The target is the YjbR protein from Allokutzneria.

Target sequence: MPLSSAVRQRCRAFLPPNEALHYLFPAMASADRYGGSFGVIVAVTERKVVVLACSPFSHDRPESVWAEHPRATELGPVETGAGPTITLGDLVMEFDDEYVAVVCAADAELSGDYAMPPDPLPDL

Starting antibody Fv, with heavy (HC) and light (LC) chains each numbered sequentially: VH: EVQLVQSGAEVKKPGESLKISCKGSGYGFILPNAGWVRQMPGKGLEWMGIIVVESGRTRYSPSFQGQVTISADKSISTAYLQWSSLKASDTAMYYCARLVSESPDSKTLIWGQGTMVTVSS VL: DIQMTQSPSTLSASVGDRVTITCRASQSIDDSLAWYQQRPGKAPKLLIYKASSLESGVPSRFSGSGSGTEFTLTISSLQPDDFATYYCQHADADKESVTFGQGTKVEIK

Predicted starting complex, target first:
């Protein structure tokens, strides 16, 4: 399910007010030392990758900053199998197929894949 | 393999204070949340409230708001339930429980072994 | 607030009987319901989550069904270890609370 505008606004509260938010996706995160899965929302700003831990009751309610990483941090590679996953820091994160494109877009931005000029009108 | 280990049974008198504990066990374990459940002798399960350990945020069931304090020490993966002045009616089994997401909309509990608290003159 | 009502409160049965316990939610909770078994002096143990999913290690004689407001726990052939109290449970995201049914005690007939 796409993130609602309300959820996006709640995420903004944990981010610097003058910093552009480029990508946002929810995931279920796990680590050995956590003993199970918990909901996160990953926010990619112009300067950082921020992992927001959600309420234990609701994936729609970011509650705290779990971790911050430099923007240069690569999210992928996306591992496929029973569902798409990435590893970020010590967290293994599983997310819905619809967010693979978001993860890949965020990483493409890092590799210097700059936007090609808009395709010129035919036969320019 | 993660277990919640609670402090031992307590026998107290009315008016005394008490703090019981619930520790997540396992090497390097981080306790993400801890809820508390009361079960009076011969009665059902009653949700008391929860702490989110990372943020320190608590949420109490209305019946227990102002009656107990839920707290945590993140550095030792331990949650606490405290009374400032016990009453005989506080005699019960107290479970800690960790809320686990089976899916975004479905939550279950992992339970500690329980702490029996007996308050009598 | 969502209320969870179990029935019956007490049930007498013999080994080998088929046992059915009902839990009713005061409003739709979709399939967000769990069932627990509590033996005397022990912590509750998860049997069923998400209305019908069997927890790992739980015997297949236990099954759950239902959605919306009506839910059923079934024990197909009661065993000696199954004399216990059973609770349904829901977690309410809006209220950030957990609600239990009142419990159903299954006793030896």
């Amino acid at each position: 399910m796409p993130l609602s505008s309300a959820v996006r606004q709640r995420c903004r509260a944990f981010l610097p007010p003058n910093e552009a938010l480029h990508y946002l996706f929810p995931a279920m995160a796990s680590a050995d030392r956590y003993g199970g899965s918990f909901g996160v929302i990953v926010a990619v700003t112009e300067r950082k990758v921020v992992v927001l831990a959600c309420s234990p009751f609701s994936h729609d309610r970011p509650e705290s900053v779990w971790a911050e990483h430099p923007r240069a941090t690569e999210l992928g590679p996306v591992e496929t199998g029973a569902g798409p996953t990435i590893t970020l820091g010590d967290l293994v994160m599983e997310f819905d197929d619809e967010y693979v494109a978001v993860v890949c877009a965020a990483d493409a931005e890092l590799s210097g894949d700059y936007a090609m000029p808009p395709d010129p009108l035919p036969d320019l | 393999e993660v277990q919640l280990v609670q402090s031992g049974a307590e026998v107290k008198k009315p008016g005394e204070s008490l703090k019981i504990s619930c520790k997540g066990s396992g090497y390097g374990f981080i306790l993400p949340n801890a809820g508390w459940v009361r079960q009076m002798p011969g009665k059902g399960l009653e949700w008391m409230g929860i702490i989110v350990v990372e943020s320190g945020r608590t949420r109490y069931s209305p019946s227990f708001q102002g009656q107990v304090t839920i707290s945590a020490d993140k550095s030792i993966s331990t949650a606490y339930l405290q009374w400032s002045s016990l009453k005989a009616s506080d005699t019960a089994m107290y479970y800690c429980a960790r809320l686990v997401s089976e899916s975004p909309d479905s939550k279950t509990l992992i339970w500690g072994q329980g702490t029996m608290v007996t308050v009598s003159s | 607030d969502i209320q969870m009502t179990q029935s019956p409160s007490t049930l007498s049965a013999s080994v080998g009987d088929r046992v059915t316990i009902t839990c009713r939610a005061s409003q739709s909770i979709d399939d967000s319901l769990a069932w627990y078994q509590q033996r005397p002096g022990k912590a509750p143990k998860l049997l069923i989550y998400k209305a019908s999913s069997l927890e790992s290690g739980v015997p297949s004689r236990f099954s759950g069904s239902g959605s919306g407001t009506e839910f059923t726990l079934t024990i197909s052939s009661l065993q000696p270890d199954d004399f216990a109290t059973y609770y349904c449970q829901h977690a309410d995201a809006d209220k950030e609370s957990v609600t239990f049914g009142q419990g159903t005690k299954v006793e030896i007939k």

All structures and outcomes here come from modelling, and none has been checked by experiment.

In the first trial, the LC E96W variant shows far poorer predicted binding than the starting design, our initial template. Glu96, in CDR-L3, hydrogen bonds to target Ser55 while resting against Phe57. Tryptophan keeps the Phe57 contact and reaches Glu63, but the hydrogen bond disappears. The site seems to need a polar partner more than extra surface, so the glutamate stays.

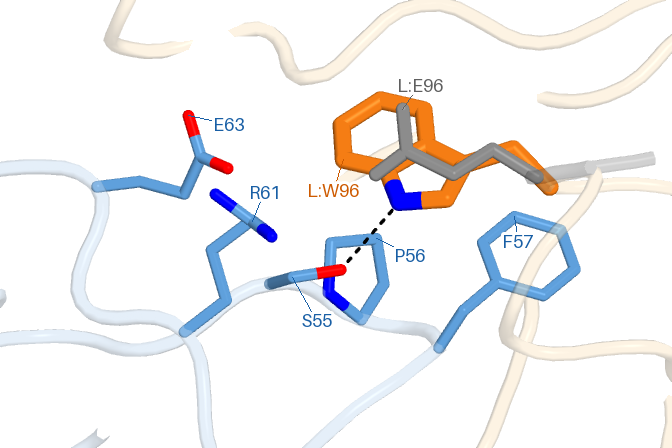
LC E96W near target Ser55, Phe57 and Glu63, with the old side chain gray, the new one orange and target residues blue. Throughout, dashed lines are the polar contacts of just the one model drawn; the text counts only contacts that most of the models share.

Of the template and the HC R57Y variant, the better predicted binder is the template. Arg57, in CDR-H2, forms a salt bridge with target Glu63, whereas tyrosine only grazes that residue. A neutral ring cannot replace a charge pair, which probably explains the loss.

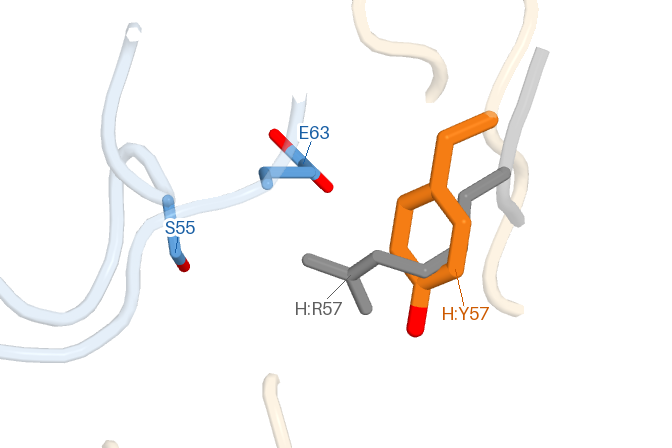
HC R57Y with target Ser55 and Glu63.

What HC G28Y does to predicted binding is leave it about as it is. Glycine and tyrosine at this CDR-H1 position both just brush target Arg33. A large side chain apparently adds little unless it finds a surface to lie against, and the template is unchanged.

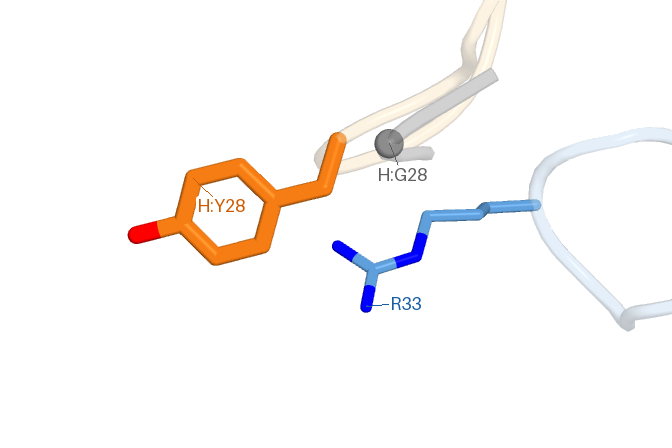
HC G28Y with target Arg33.

Bearing HC K107W, the antibody is predicted to bind much less strongly. Lys107, in CDR-H3, lies against target Phe57. Tryptophan does too, and adds a hydrogen bond to the Pro56 backbone. Elsewhere, however, CDR-H1 loses packing on target Arg33 and Tyr34, while new contacts appear with Phe38 and Trp66. The rigid ring may be shifting how the antibody sits, so a local gain can mislead. Lysine is retained.

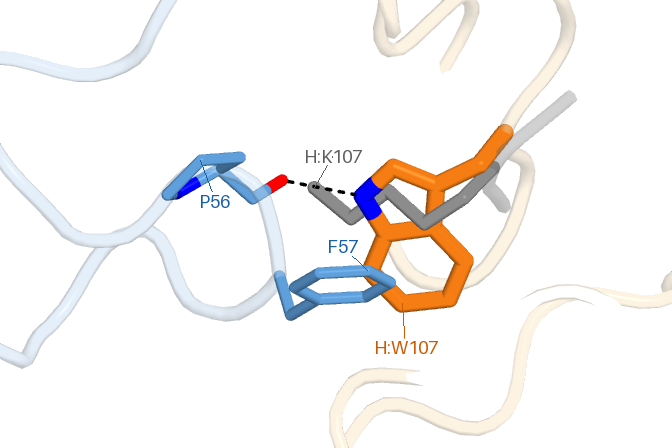
HC K107W with target Pro56 and Phe57.

After HC S55T + HC S103A + LC V98I, the modelled interface is plausibly more stable, and this variant becomes the template. HC Thr55, in CDR-H2, skims target Ser64 as well as the Glu63 that serine approached. HC Ala103, in CDR-H3, lightly touches Met28, where serine had no lasting contact. LC Ile98, in CDR-L3, sits against Phe57 as valine did, with one more carbon. A snugger fit is possible, but the contacts change little and single out none of the mutations.

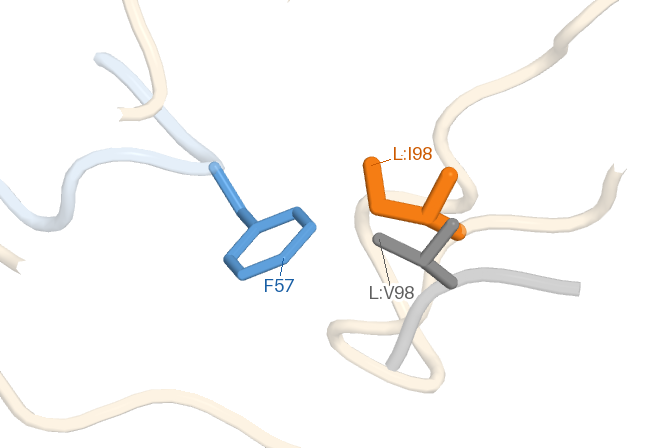
LC V98I with target Phe57.

The HC F29D + HC I30V + LC D92E variant shows essentially unchanged predicted binding and is not kept. In CDR-H1, Phe29 packs against target Arg33 and Tyr34, and Ile30 against those two and Trp66. Aspartate makes no stable contact, and valine only grazes Tyr34. LC position 92 stays at the fringe of Phe57. The contacts do not explain why losing so much packing costs so little, though they hint that this edge is forgiving.

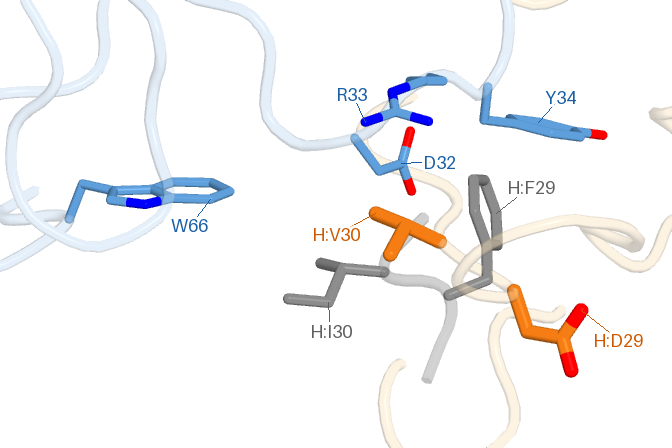
HC I30V and HC F29D with target Asp32, Arg33, Tyr34 and Trp66.

Between the template and HC P104Q, the predictions favor the template. Pro104, in CDR-H3, rests on target Met28, while glutamine leaves it and only brushes Met1. Nearby HC Ser101 loses its own Met28 contact and its hydrogen bond to His59, and HC Pro32 comes away from Tyr34. New contacts with target Glu63 and Arg61 do not make up for this. Proline restricts the backbone, so it may be shaping the loop as well as supplying a nonpolar surface.

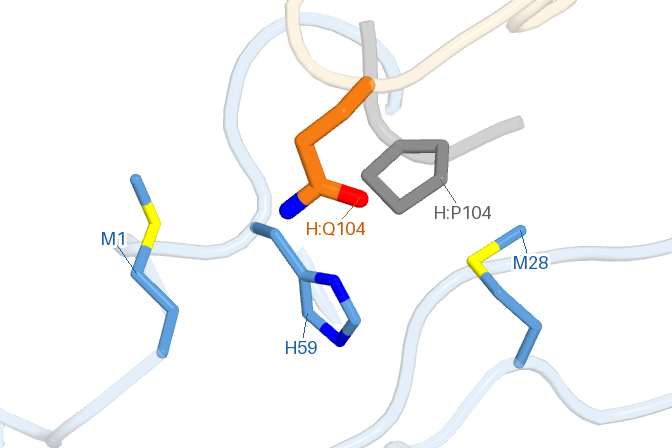
HC P104Q with target Met1, Met28 and His59.

HC S101A leaves predicted binding much as it was. Ser101, in CDR-H3, contacts target Met28 and hydrogen bonds to His59. Alanine keeps the former and swaps the latter for a backbone-to-backbone hydrogen bond with Ser37. HC Lys107 also gives up hydrogen bonds to target Pro56 and His59, packing against His59 instead. The serine hydroxyl looks dispensable, but with nothing gained it stays.

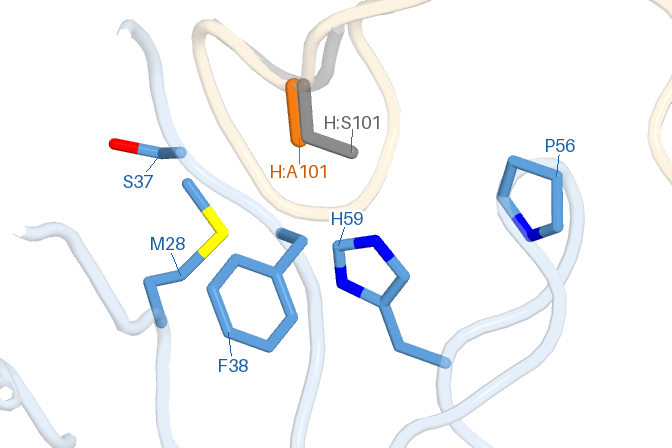
HC S101A with target Met28, Ser37, Phe38, Pro56 and His59.

With HC E54R + HC L99I + LC A91L, the antibody is predicted to bind more strongly, and all three mutations enter the template. In CDR-H2, Glu54 hardly reaches target Ser64, whereas arginine lies against Trp66 and hydrogen bonds to the backbone of Val65 and Trp66. HC Ile99, in CDR-H3, preserves leucine's packing on Pro56 and Phe57, and LC Leu91, in CDR-L3, offers Phe57 a larger nonpolar side chain.

HC Thr55 also gains a hydrogen bond to target Glu63, and LC Ala93 one to Arg61, while HC Ser101 and Lys107 lose some contacts. The arginine makes the most visible difference, but this trial cannot apportion the credit.

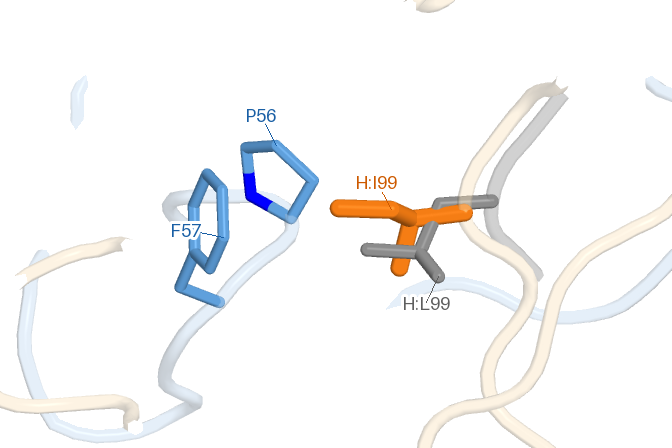
HC L99I with target Pro56 and Phe57.

The modelled interface after HC K107R is plausibly as stable as before. In this template, Lys107 only skirts target Pro56, Phe57 and Ser58. Arginine packs against Phe57 and hydrogen bonds to its backbone, while HC Pro32 loses contact with Tyr34. Given the earlier tryptophan result, the position seems to suit a flexible, positively charged side chain. Lysine remains.

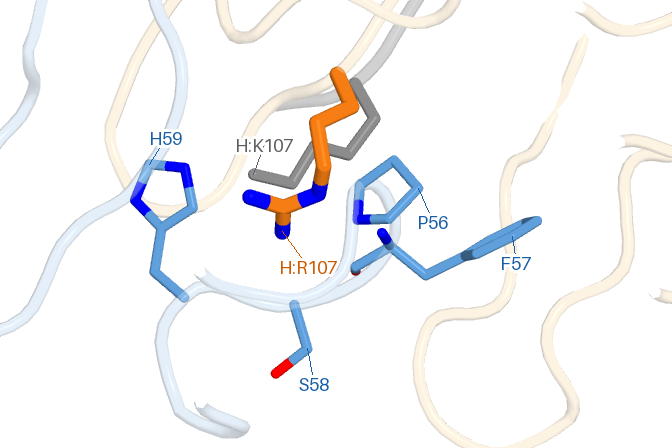
HC K107R with target Pro56, Phe57, Ser58 and His59.

The HC E102K variant shows about the same predicted binding. Neither residue at this CDR-H3 position holds a contact with the target, although HC Val100 now meets Gly36. Even a charge reversal can pass unnoticed where the side chain has no partner, and the template stands.

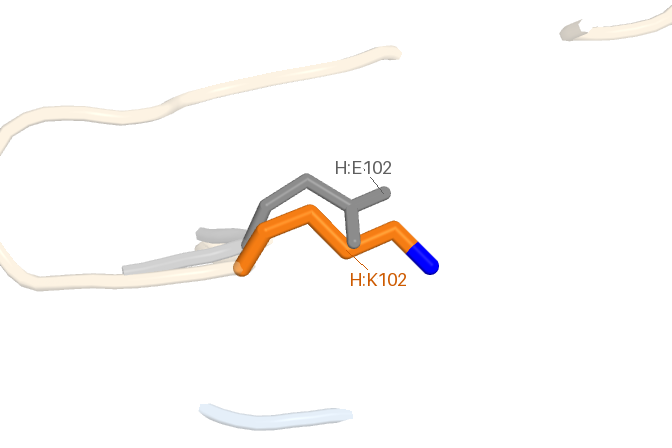
HC E102K, with no target residue near enough to be drawn.

Of the template and the HC R54Y variant, the template is again expected to bind better. Tyrosine still packs against target Trp66 but lacks arginine's hydrogen bonds to the Val65 and Trp66 backbone. Packing by HC Pro32 on Tyr34 and HC Pro104 on Met28 also goes, as does the bond from HC Thr55 to Glu63. An aromatic neighbor for Trp66 appears to be insufficient.

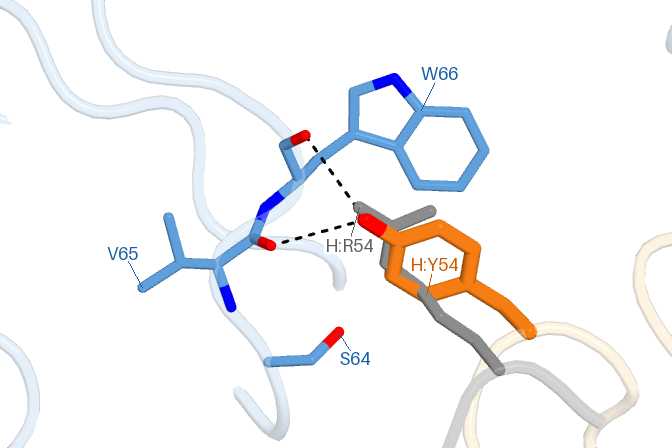
HC R54Y with target Ser64, Val65 and Trp66.

What HC R54I does to predicted binding is weaken it, so arginine stays. Isoleucine likewise keeps the target Trp66 contact and loses both the backbone hydrogen bonds and the link from HC Thr55 to Glu63. With aromatic and aliphatic replacements falling short alike, arginine's advantage probably lies in reaching along Trp66 while donating hydrogen bonds to the target strand.

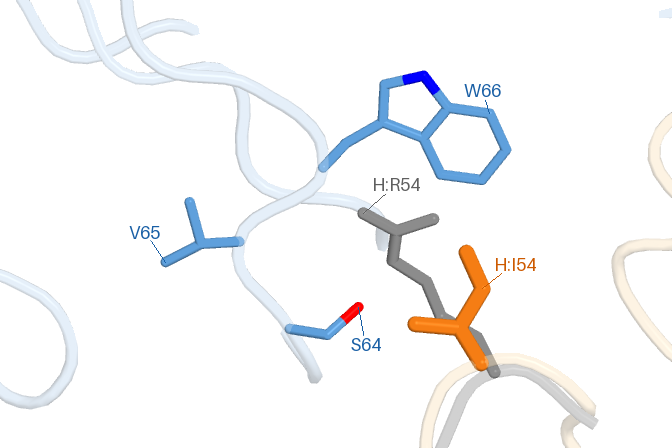
HC R54I with target Ser64, Val65 and Trp66.

Carrying HC N33Q + HC R57A + LC D94G, the antibody is predicted to bind far less strongly and is set aside. In the template, HC Asn33 in CDR-H1 packs against target Pro56, HC Arg57 pairs with Glu63, and LC Asp94 in CDR-L3 pairs with Arg61. The variant cannot be placed reliably on the target, so its contacts are unknown. Removing both salt bridges is a likely cause, consistent with HC R57Y, but the longer glutamine could contribute too.

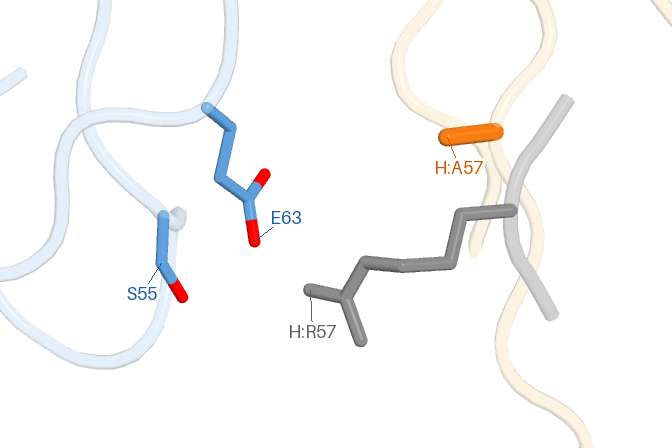
HC R57A with target Ser55 and Glu63.

Following HC G28V + HC R98T + HC S101K, the modelled interface is plausibly less stable, and the template is kept. Val28 merely grazes target Asp32 in place of Arg33. Lys101 improves on serine's glancing contacts, packing against Met28 and hydrogen bonding to His59. Arg98, in CDR-H3, hydrogen bonds to the backbone of target Tyr34 and Gly35, and the short threonine makes no lasting contact. Since positions 28 and 101 have tolerated other changes, losing Arg98 is the leading suspect, though it is not tested alone.

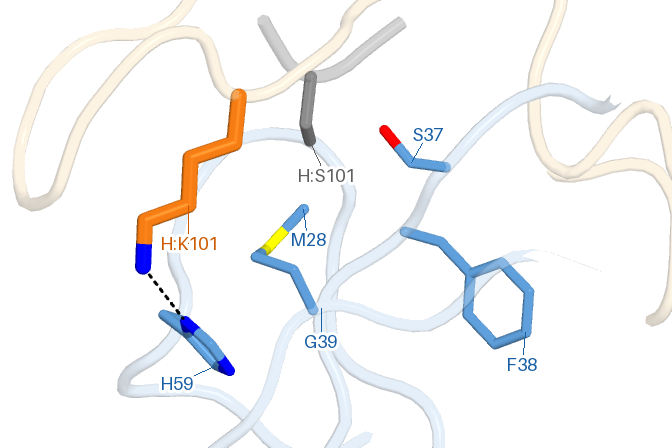
HC S101K with target Met28, Ser37, Phe38 and His59.

The HC P32L variant shows better predicted binding and becomes the template. Pro32, in CDR-H1, packs only against target Tyr34, whereas leucine reaches Tyr34, Phe38 and Trp66 together. Its branched, nonpolar side chain probably fills the space among these aromatic rings. HC Arg98 also settles against target Gly35. The hydrogen bond from HC Thr55 to Glu63 is lost, which suggests it is not essential.

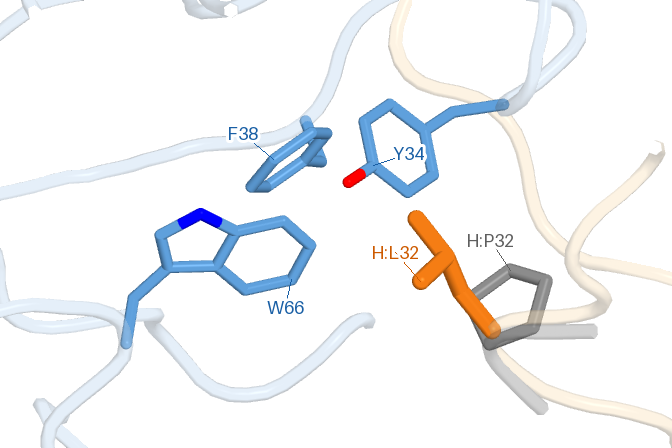
HC P32L with target Tyr34, Phe38 and Trp66.

Of the template and the HC S101L variant, neither is the clearly better predicted binder. Leucine keeps serine's backbone hydrogen bond with target Ser37 and adds packing on Met28, Ser37 and Phe38, while HC Lys107 picks up Ser58. The contacts do not reveal why this brings no benefit. As with alanine, the position seems indifferent to the change, and serine stays.

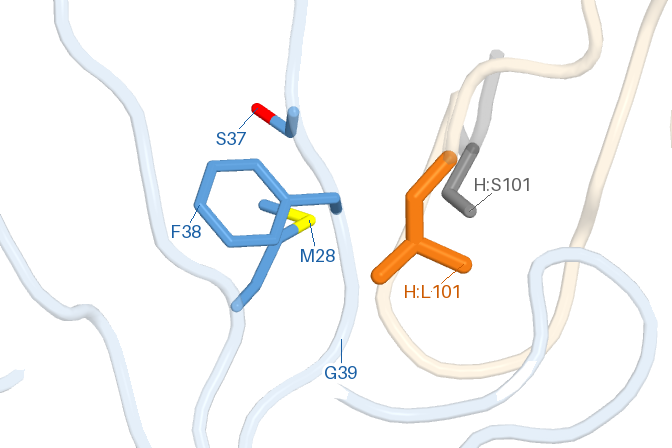
HC S101L with target Met28, Ser37, Phe38 and Gly39.

The best design overall is therefore the template reached with HC P32L. It carries HC P32L + E54R + S55T + L99I + S103A and LC A91L + V98I, and is predicted to bind far better than the start, with a confidently modelled interface.

Final sequence: VH: EVQLVQSGAEVKKPGESLKISCKGSGYGFILLNAGWVRQMPGKGLEWMGIIVVRTGRTRYSPSFQGQVTISADKSISTAYLQWSSLKASDTAMYYCARIVSEAPDSKTLIWGQGTMVTVSS VL: DIQMTQSPSTLSASVGDRVTITCRASQSIDDSLAWYQQRPGKAPKLLIYKASSLESGVPSRFSGSGSGTEFTLTISSLQPDDFATYYCQHLDADKESITFGQGTKVEIK

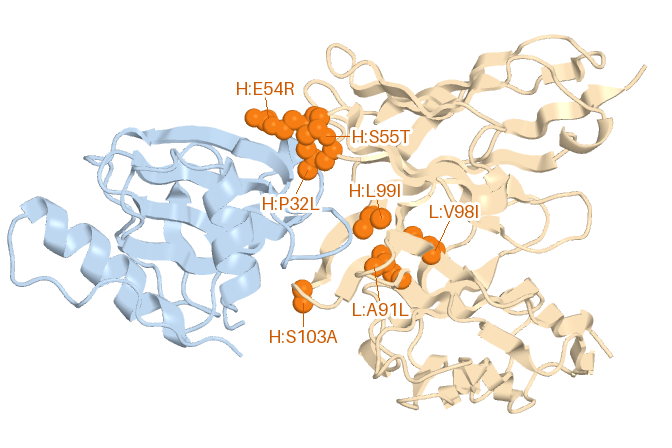
The whole final complex, with the target pale blue, the antibody pale orange and side chains that differ from the start as orange spheres.

The predictions favor nonpolar side chains at two sites on this target. The loop residues Pro56 and Phe57 are enclosed by a group that includes HC Ile50, Val52 and Ile99 and LC Leu91 and Ile98, although none of these is tested singly. The aromatic cluster of target Tyr34, Phe38 and Trp66 favors leucine over proline at HC 32, the clearest gain from a single mutation.

Around these sites, the predictions favor charged side chains with specific partners. HC Arg57 pairs with target Glu63, and LC Glu96 meets Ser55 and, in the final design, Arg61. HC Arg54 bonds to the backbone of target Val65 and Trp66, and HC Arg98, on less direct evidence, helps at the backbone of Tyr34 and Gly35. Proline is preferred to glutamine at HC 104, against target Met28, and either lysine or arginine serves at HC 107.

The changes to avoid are tryptophan at LC 96 or HC 107, beside target Phe57, and trading the arginines' hydrogen bonds or salt bridge for packing alone. The single mutations tried at HC 28, 101 and 102 make little predicted difference, even when they add contacts.